Client: My target is the UPF0311 protein GRF63_10095 from Erythrobacteraceae: MRFNIATAAAAAATAATIALAAPAAAQEAPQLTHVFTITAEIDEAVDVGETVRGARRFIPITGGQVEGEGINGTVRGGAWDWQIDRPDGCTDLEADYFIETDDGALINVINRATICPPADGSRPPVFTSPSFEPPMGDYQWLGQGVFVGQLQMAENHPVPAVQIAIYRVE

My starting design is a 67-residue minibinder: SSEDEEELDYLMFDVFFFADAIKNFLKRMHRNGETGLSDEEFEEFIREFEERKKELLEAYREFLARR

Predicted starting complex, target first:
């Protein structure tokens, strides 16, 4: 049994060394999956002027639609994009509005972005950080994920509007 | 053409999201004495800026409604 003990000790040391030296798995980049698109109808910006926090304006949100797999509905009017100009020349955007699904759910949307004039005249995509507060039930997954929006002027819409493609981070 | 429509979308994005930020930056420059304009001259510039912006928005609404 003496050679079996020495062989077992060598095998255990080798196995322990291999287990301790196992490489850490690299963290994979997250993926984006489109889930729905918001078309928000907008009106002319309303200048508020210098407030206690800085130069403010809002862009009225007057209506619109939501289209996607598993979520369709309208944008409620009477809302706005609350904006502030930054010392660095960027503008912070915070839109706060409701969408109403075809089956009657009211979901709060708070969509934040920072937009900066590009120094080189380029037109980079505008990304946003939307947050959702859905009712309990079929839409509560909107309160359980991380989302990214992509903002542009709406295509083929009869009044001024933006479209925000909403992607879930997975 | 679709190239002209894409250019219009870029221009109108700037009208909705950048024009007023630029105006407010120019107002701050003027308050700091950095424009070289009198207050009367600067106020006239701002009125003209707002008038041109309003005309562009009206034209854009008419274009979209006819599409």
């Amino acid at each position: 049994m003496r050679f079996n003990i020495a062989t077992a000790a060598a095998a255990a040391a080798t196995a322990a060394t291999i287990a301790l030296a196992a490489p850490a798995a690299a963290q994979e980049a997250p993926q984006l999956t489109h889930v729905f698109t918001i078309t928000a109808e907008i009106d002319e910006a309303v200048d508020v002027g210098e407030t206690v926090r800085g130069a403010r304006r809002f862009i009225p949100i007057t209506g619109g639609q939501v289209e996607g797999e598993g979520i369709n509905g309208t944008v409620r009017g009477g809302a706005w994009d609350w904006q502030i100009d930054r010392p660095d020349g960027c503008t912070d955007l915070e839109a706060d509005y409701f969408i109403e699904t075809d089956d009657g759910a009211l979901i709060n949307v708070i969509n934040r972005a920072t937009i900066c004039p590009p120094a080189d005249g380029s037109r980079p995509p505008v990304f946003t950080s939307p947050s959702f507060e859905p009712p309990m039930g079929d839409y509560q997954w909107l309160g359980q994920g991380v989302f990214v929006g992509q903002l542009q002027m709406a295509e083929n819409h009869p009044v001024p509007a933006v479209q925000i493609a909403i992607y879930r981070v997975e | 053409s679709s190239e002209d429509e894409e250019e219009l979308d870029y221009l109108m994005f700037d009208v909705f999201f950048f024009a007023d930020a630029i105006k407010n930056f120019l107002k701050r420059m003027h308050r700091n004495g950095e424009t070289g304009l009198s207050d009367e001259e600067f106020e006239e510039f701002i009125r003209e800026f707002e008038e041109r912006k309003k005309e562009l928005l009206e034209a854009y609404r008419e274009f979209l409604a006819r599409r």

How does it sit?

Consultant: On two helices. In the first, Phe13, Phe16, Phe17 and Phe18 cover a hydrophobic patch that includes target Ile42, Ile59, Leu93, Ile115 and Met153. The second runs past target Asp43 and Glu44 to the loop around Pro160. All structures and binding changes here are computed, not measured in a lab.

Client: Take that as the template, and let any improvement succeed it. Binder Asp9 rests on target Met153, while binder Arg28 makes no steady contact. Is the Asp9→Arg, Arg28→Trp mutant a weaker or stronger partner?

Consultant: Stronger, by prediction, so it becomes the template. Arg9 keeps target Met153 and reaches Glu155, though binder Arg31 loses its salt bridge to target Glu50. Trp28 makes no steady contact. A positive charge near that glutamate plausibly helps, but neither replacement is tested alone.

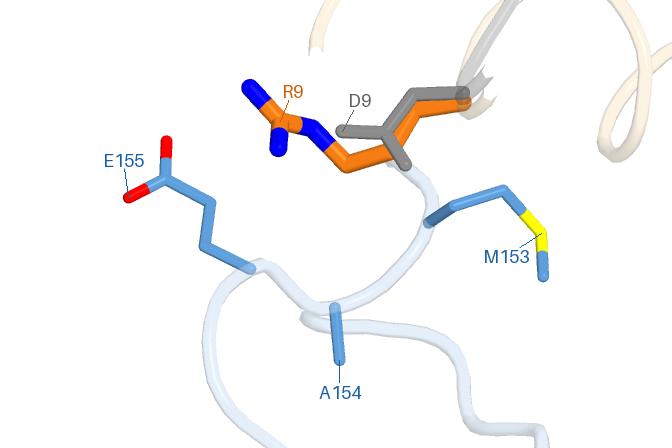
Asp9→Arg beside target Met153 and Glu155, with the old side chain gray, the new one orange and target residues blue. Here and below, any dashes link polar atoms that lie close in one sampled model; the description keeps to bonds found in a majority of the models.

Client: Binder Glu50 lies near the like-charged target Glu44, with which binder Lys53 forms a salt bridge. Evaluate the effect of Glu50→Lys with Lys53→Arg on affinity.

Consultant: Predicted affinity drops sharply, and no reliable pose emerges. The charges look favorable, so the contacts don't explain it.

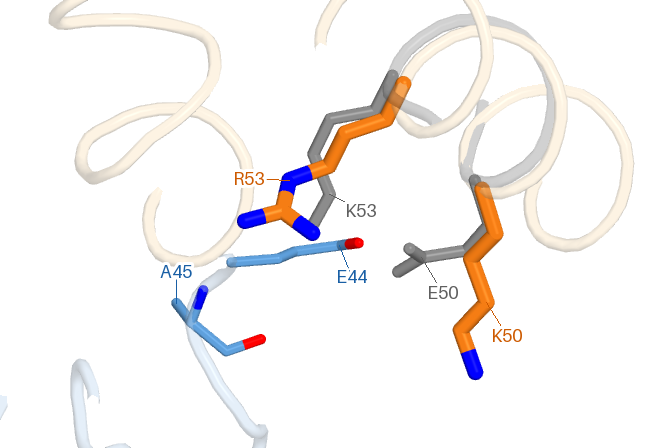
Glu50→Lys and Lys53→Arg, overlaid on the template's pose, near target Glu44 and Ala45.

Client: Binder Ala21 grazes target Arg57, Asp85 and Thr91; binder Leu64 lies on target Pro158, Val159 and Pro160. Say whether Ala21→Asp with Leu64→Tyr raises binding.

Consultant: It doesn't; predicted binding falls steeply, leaving the pose uncertain. Aspartate may repel target Asp85, or tyrosine may fit the loop poorly.

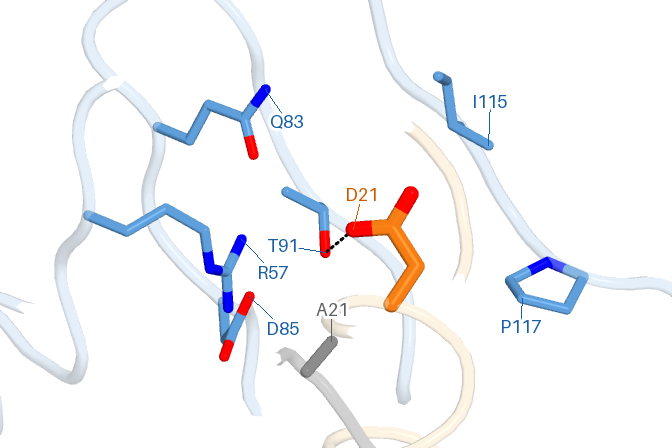
Ala21→Asp near target Arg57, Asp85 and Thr91.

Client: I need a binder at least as good as the template. Binder Phe16 contacts target Ile42, Met153 and Pro160, and binder Arg67 hydrogen-bonds to target Asn156. Does Phe16→Met with Arg67→Tyr clear that bar?

Consultant: No, it is predicted to fall far short, with no dependable placement. Flexible methionine may pack less well than a flat ring, though the Arg67 hydrogen bond is also at stake.

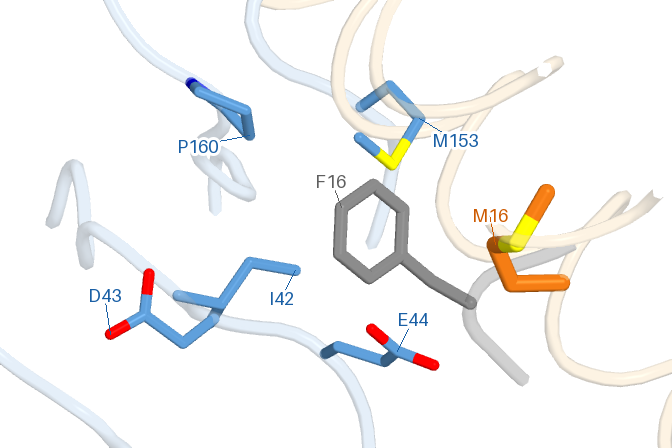
Phe16→Met, overlaid on the template's pose, among target Ile42, Met153 and Pro160.

Client: Binder Phe17 sits against target Ile59, Leu93, Ile115 and Val162, and binder Phe18 against target Ile115, Cys116 and Pro117. Is the Phe17→Ile, Phe18→Leu mutant weaker or stronger?

Consultant: Much weaker, the prediction suggests, with no trustworthy pose. Both side chains stay hydrophobic but shrink, perhaps leaving the patch underfilled.

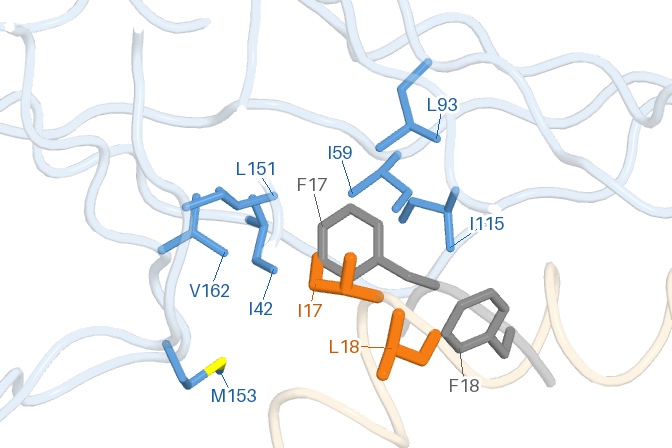
Phe17→Ile and Phe18→Leu by target Ile59, Leu93, Ile115 and Val162.

Client: What do Phe16→Ile and Lys53→His do to affinity? They replace the binder's ring by target Met153 and its salt bridge to target Glu44.

Consultant: Computed affinity decreases greatly, and the docking is unresolved. Branched isoleucine cannot mimic a ring, and mostly neutral histidine makes a poor salt bridge; either could matter.

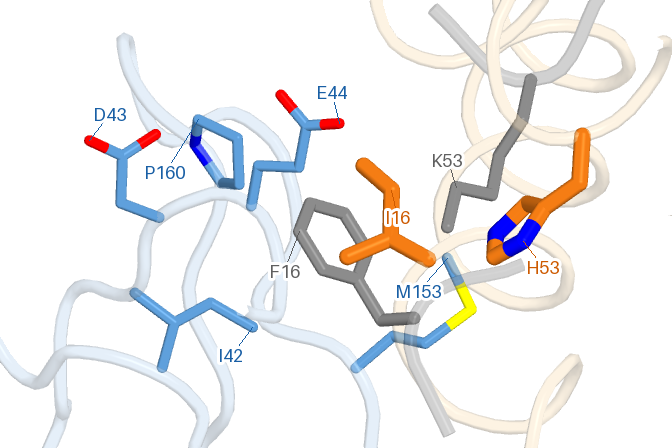
Phe16→Ile and Lys53→His around target Ile42, Glu44 and Met153.

Client: Binder Phe18 covers target Ile115 through Pro117, and binder Asp20 leans on target Arg57. Do Phe18→Ile and Asp20→Pro raise binding?

Consultant: They do, in the prediction, and this is the new template. Ile18 retains only target Pro117, while Pro20 packs against target Ala45 and Arg57, its backbone hydrogen-bonding to the arginine. Binder Phe13 gains target Ile115, and binder Phe16 gains target Glu44. Proline usually strains a helix, but here the pair may seat it more snugly.

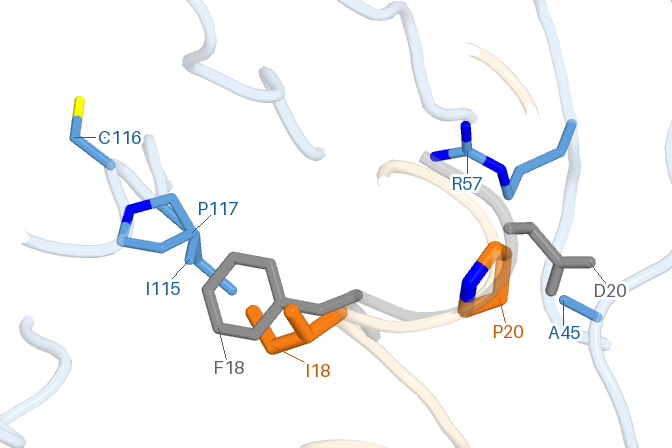
Phe18→Ile and Asp20→Pro with target Ala45, Arg57, Ile115 and Pro117.

Client: Binder Asn24 hydrogen-bonds to target Asp85, which binder Ala21 brushes. Does Ala21→Gly with Asn24→Thr at least match the template?

Consultant: No, its predicted binding falls short. Thr24 hydrogen-bonds to both target Arg57 and Asp85, but Gly21 hardly makes contact and binder Pro20 loses target Ala45. Glycine may loosen the helix, outweighing the extra bond.

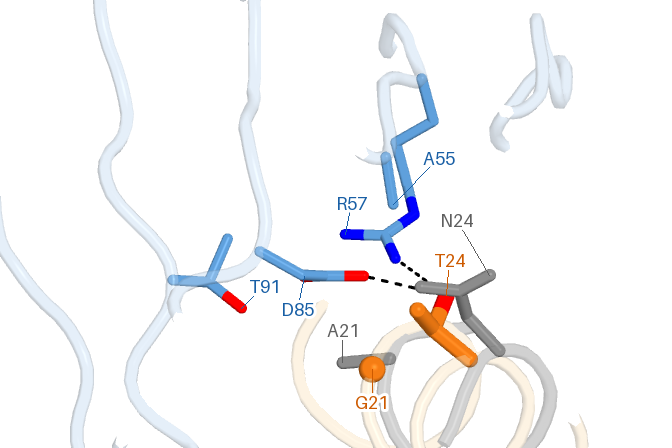
Asn24→Thr and Ala21→Gly near target Arg57, Asp85 and Thr91.

Client: Binder Tyr10 lies against target Arg123, with a backbone hydrogen bond, and binder Leu64 spans target Pro158 to Pro160. Is the Tyr10→Asn, Leu64→Ala mutant weaker or stronger?

Consultant: Weaker, as modelled. Asn10 touches target Arg123 without that bond, and Ala64 reaches only target Pro158. Binder Phe17 gains target Met153, but binder Phe13, Phe16 and Arg61 each lose a contact. The smaller side chains probably brace the interface less well.

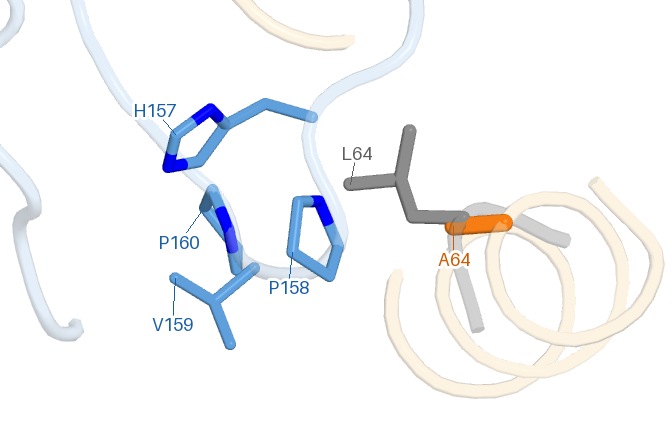
Leu64→Ala beside target Pro158, Val159 and Pro160.

Client: Binder Arg9 touches target Met153 and now forms a salt bridge with Glu155. Binder Phe16 contacts target Ile42 through Glu44, Met153 and Pro160. Evaluate Arg9→Lys with Phe16→Leu.

Consultant: Expected affinity decreases heavily, with no credible pose. Lysine preserves the charge, so I suspect the missing ring, although lysine's shorter reach could contribute.

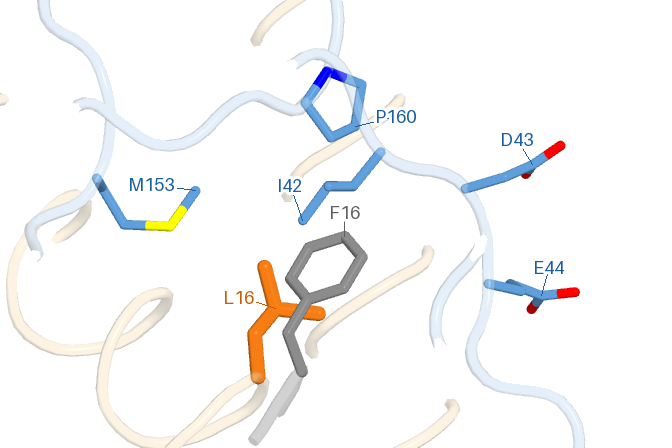
Phe16→Leu among target Ile42, Met153 and Pro160.

Client: Say whether Phe16→Gly with Ala21→Gln raises binding. These replace the same binder ring and the alanine skimming target Asp85.

Consultant: It doesn't; modelled binding is far lower and the placement unclear. Glycine would leave a cavity, and glutamine may crowd its site.

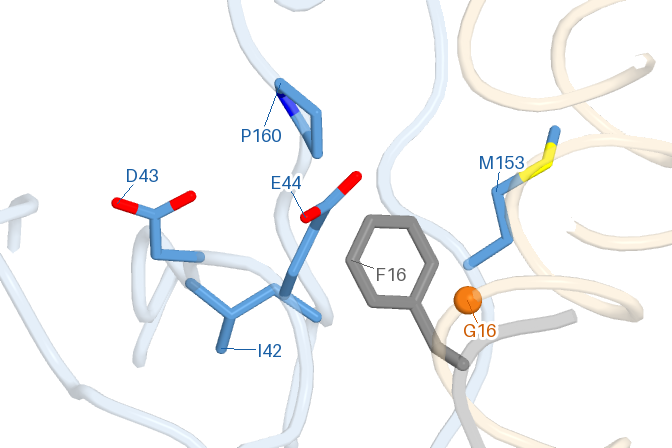
Phe16→Gly facing target Ile42, Met153 and Pro160.

Client: Binder Pro20 meets target Ala45 and Arg57; binder Arg61 pairs with target Asp43 and touches Pro160. Does Pro20→Trp with Arg61→Phe clear the template's bar?

Consultant: No, the prediction puts it far below, without a firm pose. Tryptophan may be too bulky there, and phenylalanine cannot form the salt bridge.

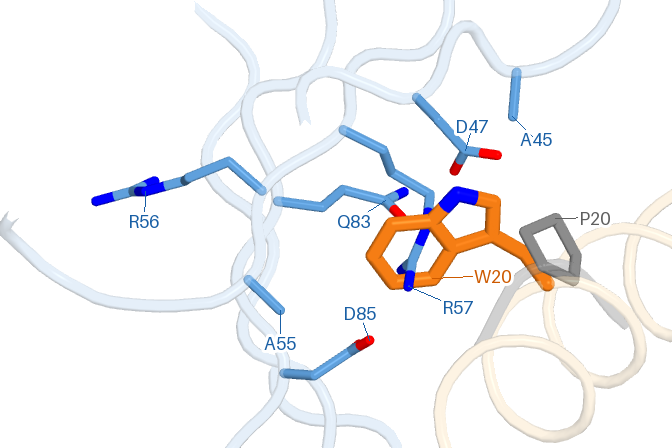
Pro20→Trp, overlaid on the template's pose, near target Ala45 and Arg57.

Client: Binder Phe16 lies between target Ile42, Met153 and Pro160, and binder Lys54 just brushes target Glu44. Is the Phe16→Tyr, Lys54→Met mutant weaker or stronger?

Consultant: Apparently neither, by prediction, so the template stays. Tyr16 keeps all of phenylalanine's contacts, Met54 settles against target Glu44, and binder Tyr60 picks up target Met153. Retaining the six-membered ring probably preserves the fit.

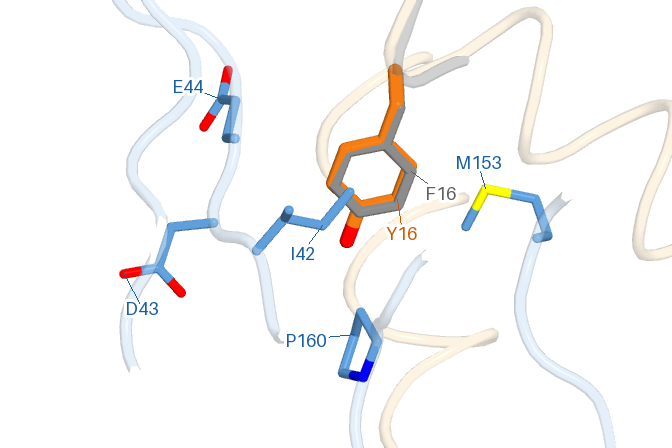
Phe16→Tyr among target Ile42, Glu44, Met153 and Pro160.

Client: Evaluate Phe16→His with Lys53→Tyr, replacing that binder ring and the lysine paired with target Glu44.

Consultant: Predicted affinity plunges, and no pose is convincing. Histidine is aromatic but smaller and more polar, which may suit this site poorly. Tyrosine also forfeits the salt bridge.

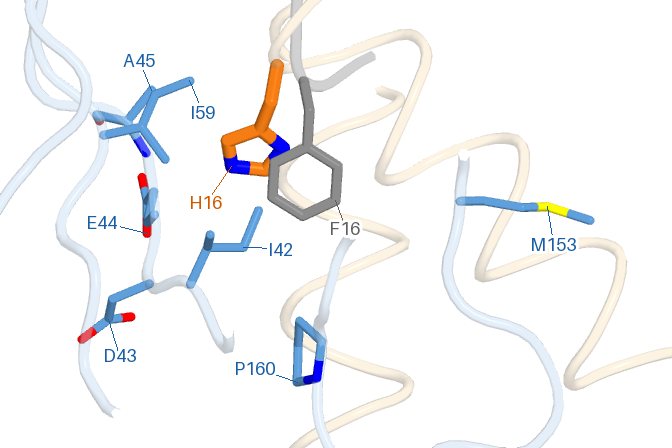
Phe16→His and Lys53→Tyr around target Ile42, Glu44 and Pro160.

Client: Binder Phe45 has no lasting target contact, unlike Phe16 by target Met153. Does Phe16→Tyr with Phe45→Glu raise binding?

Consultant: It doesn't; computed binding is flat, and the template stands. Tyr16 again holds the same contacts, binder Tyr60 gains target Met153, and Glu45 stays off the interface. That supports tyrosine as an even trade.

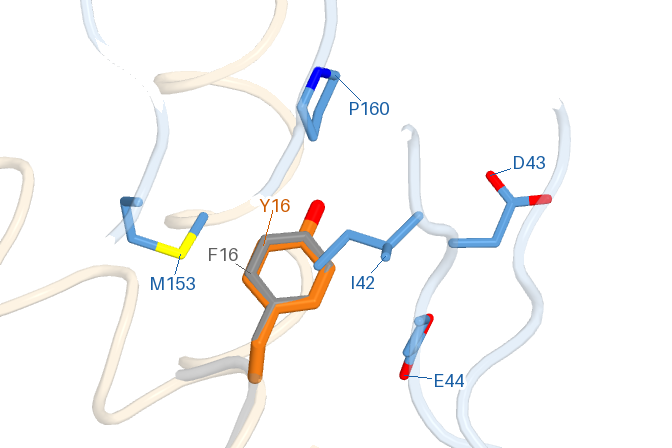
Phe16→Tyr with target Ile42, Asp43, Met153 and Pro160.

Client: Binder Ile18 touches target Pro117, and binder Phe16 the site around target Ile42. Is Phe16→Ile with Ile18→Phe at least as good as the template?

Consultant: No, it is expected to be far weaker, with no settled pose. Earlier templates accommodated Phe18, albeit without Pro20, so Ile16 is the likelier cause.

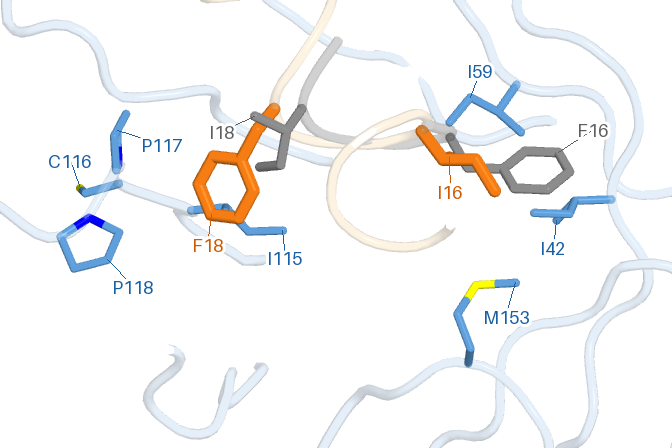
Phe16→Ile and Ile18→Phe near target Ile42, Ile115, Pro117 and Met153.

Client: Binder Phe17 contacts target Ile42, Ile59, Leu93, Ile115 and Val162, while binder Phe16 also meets target Ile42. Is the Phe16→Leu, Phe17→Asp mutant weaker or stronger?

Consultant: Far weaker in the prediction, which cannot place it reliably. Two rings go, and burying aspartate among hydrophobic side chains is probably costly.

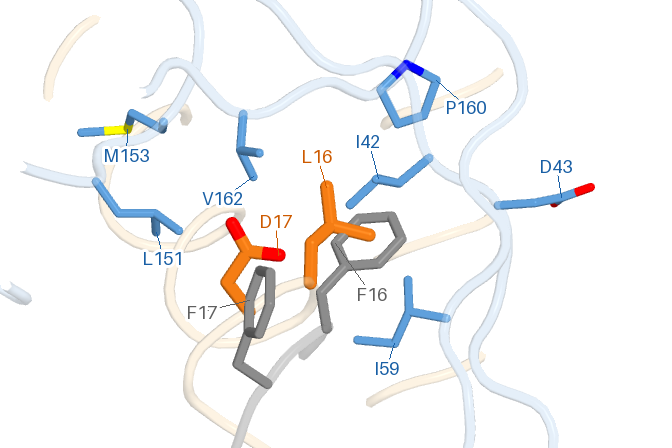
Phe17→Asp and Phe16→Leu by target Ile42, Ile59, Met153 and Val162.

Client: Binder Phe13 covers target Ile115, Val126, Leu151 and Met153; binder Leu64 lies along the target's Pro158 loop. Evaluate Phe13→Met with Leu64→Gln.

Consultant: Modelled affinity decreases severely, leaving the pose in doubt. Methionine may cover less than the ring, and polar glutamine may suit the nonpolar loop poorly.

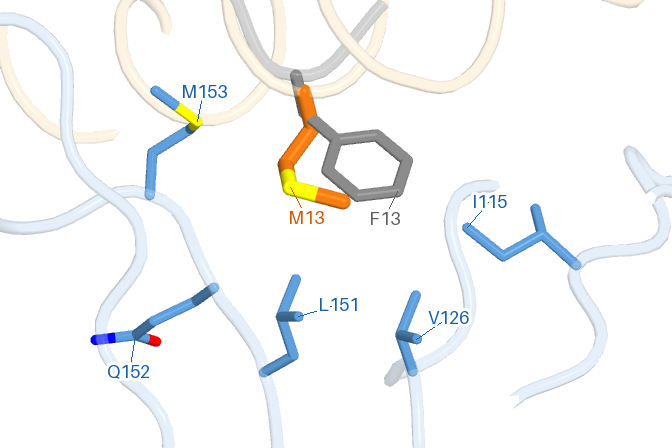
Phe13→Met facing target Ile115, Val126, Leu151 and Met153.

Client: Binder Ala21 skims target Arg57, Asp85 and Thr91, and binder Ala65 skims target Pro158. Do Ala21→Tyr and Ala65→Ser raise binding?

Consultant: They don't; predicted binding is much lower. Tyr21 reaches target Gly89 and Pro117, while Ser65 still only grazes Pro158. Binder Phe13 loses target Leu151, and binder Pro20 loses target Ala45, suggesting that tyrosine's bulk displaces the helix.

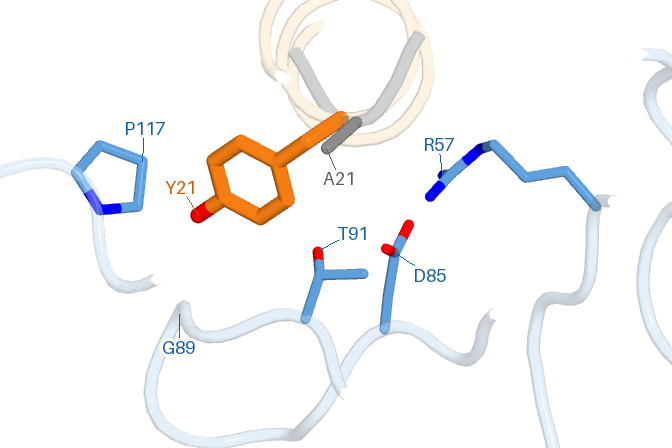
Ala21→Tyr among target Arg57, Asp85, Gly89 and Pro117.

Client: Which design is best overall?

Consultant: The one carrying Asp9→Arg, Arg28→Trp, Phe18→Ile and Asp20→Pro. It is predicted to bind far better than the start, with a confidently modelled interface.

Its sequence is: SSEDEEELRYLMFDVFFIAPAIKNFLKWMHRNGETGLSDEEFEEFIREFEERKKELLEAYREFLARR

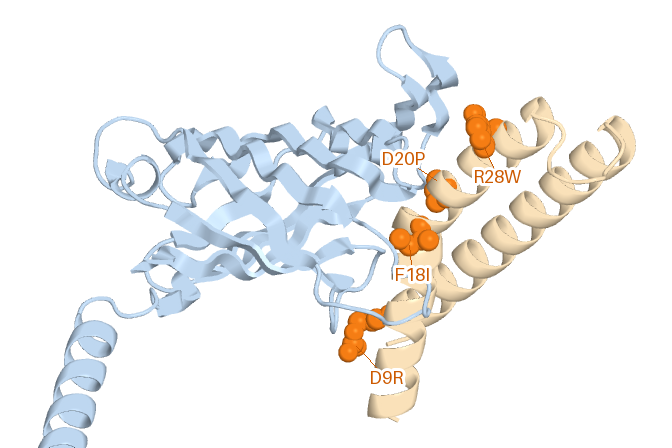
The final complex, with the target pale blue, the binder pale orange and side chains that differ from the start as orange spheres.

Client: What does this target want from a binder?

Consultant: The predictions favor phenylalanine at binder positions 13 and 17 and phenylalanine or tyrosine at 16, covering the hydrophobic patch, with Leu64 on the target's Pro158 loop. They favor Ile18 together with Pro20, and alanine at 21. Around the edge, binder Arg9, Lys23, Lys53 and Arg61 pair with target Glu155, Asp47, Glu44 and Asp43 respectively, while binder Tyr10 and Asp14 hold target Arg123.

They disfavor smaller or nonaromatic side chains at 13, 16 and 17, buried charge, and bulk at 20 or 21. Since every mutant carries two replacements, these preferences for single positions remain inferences.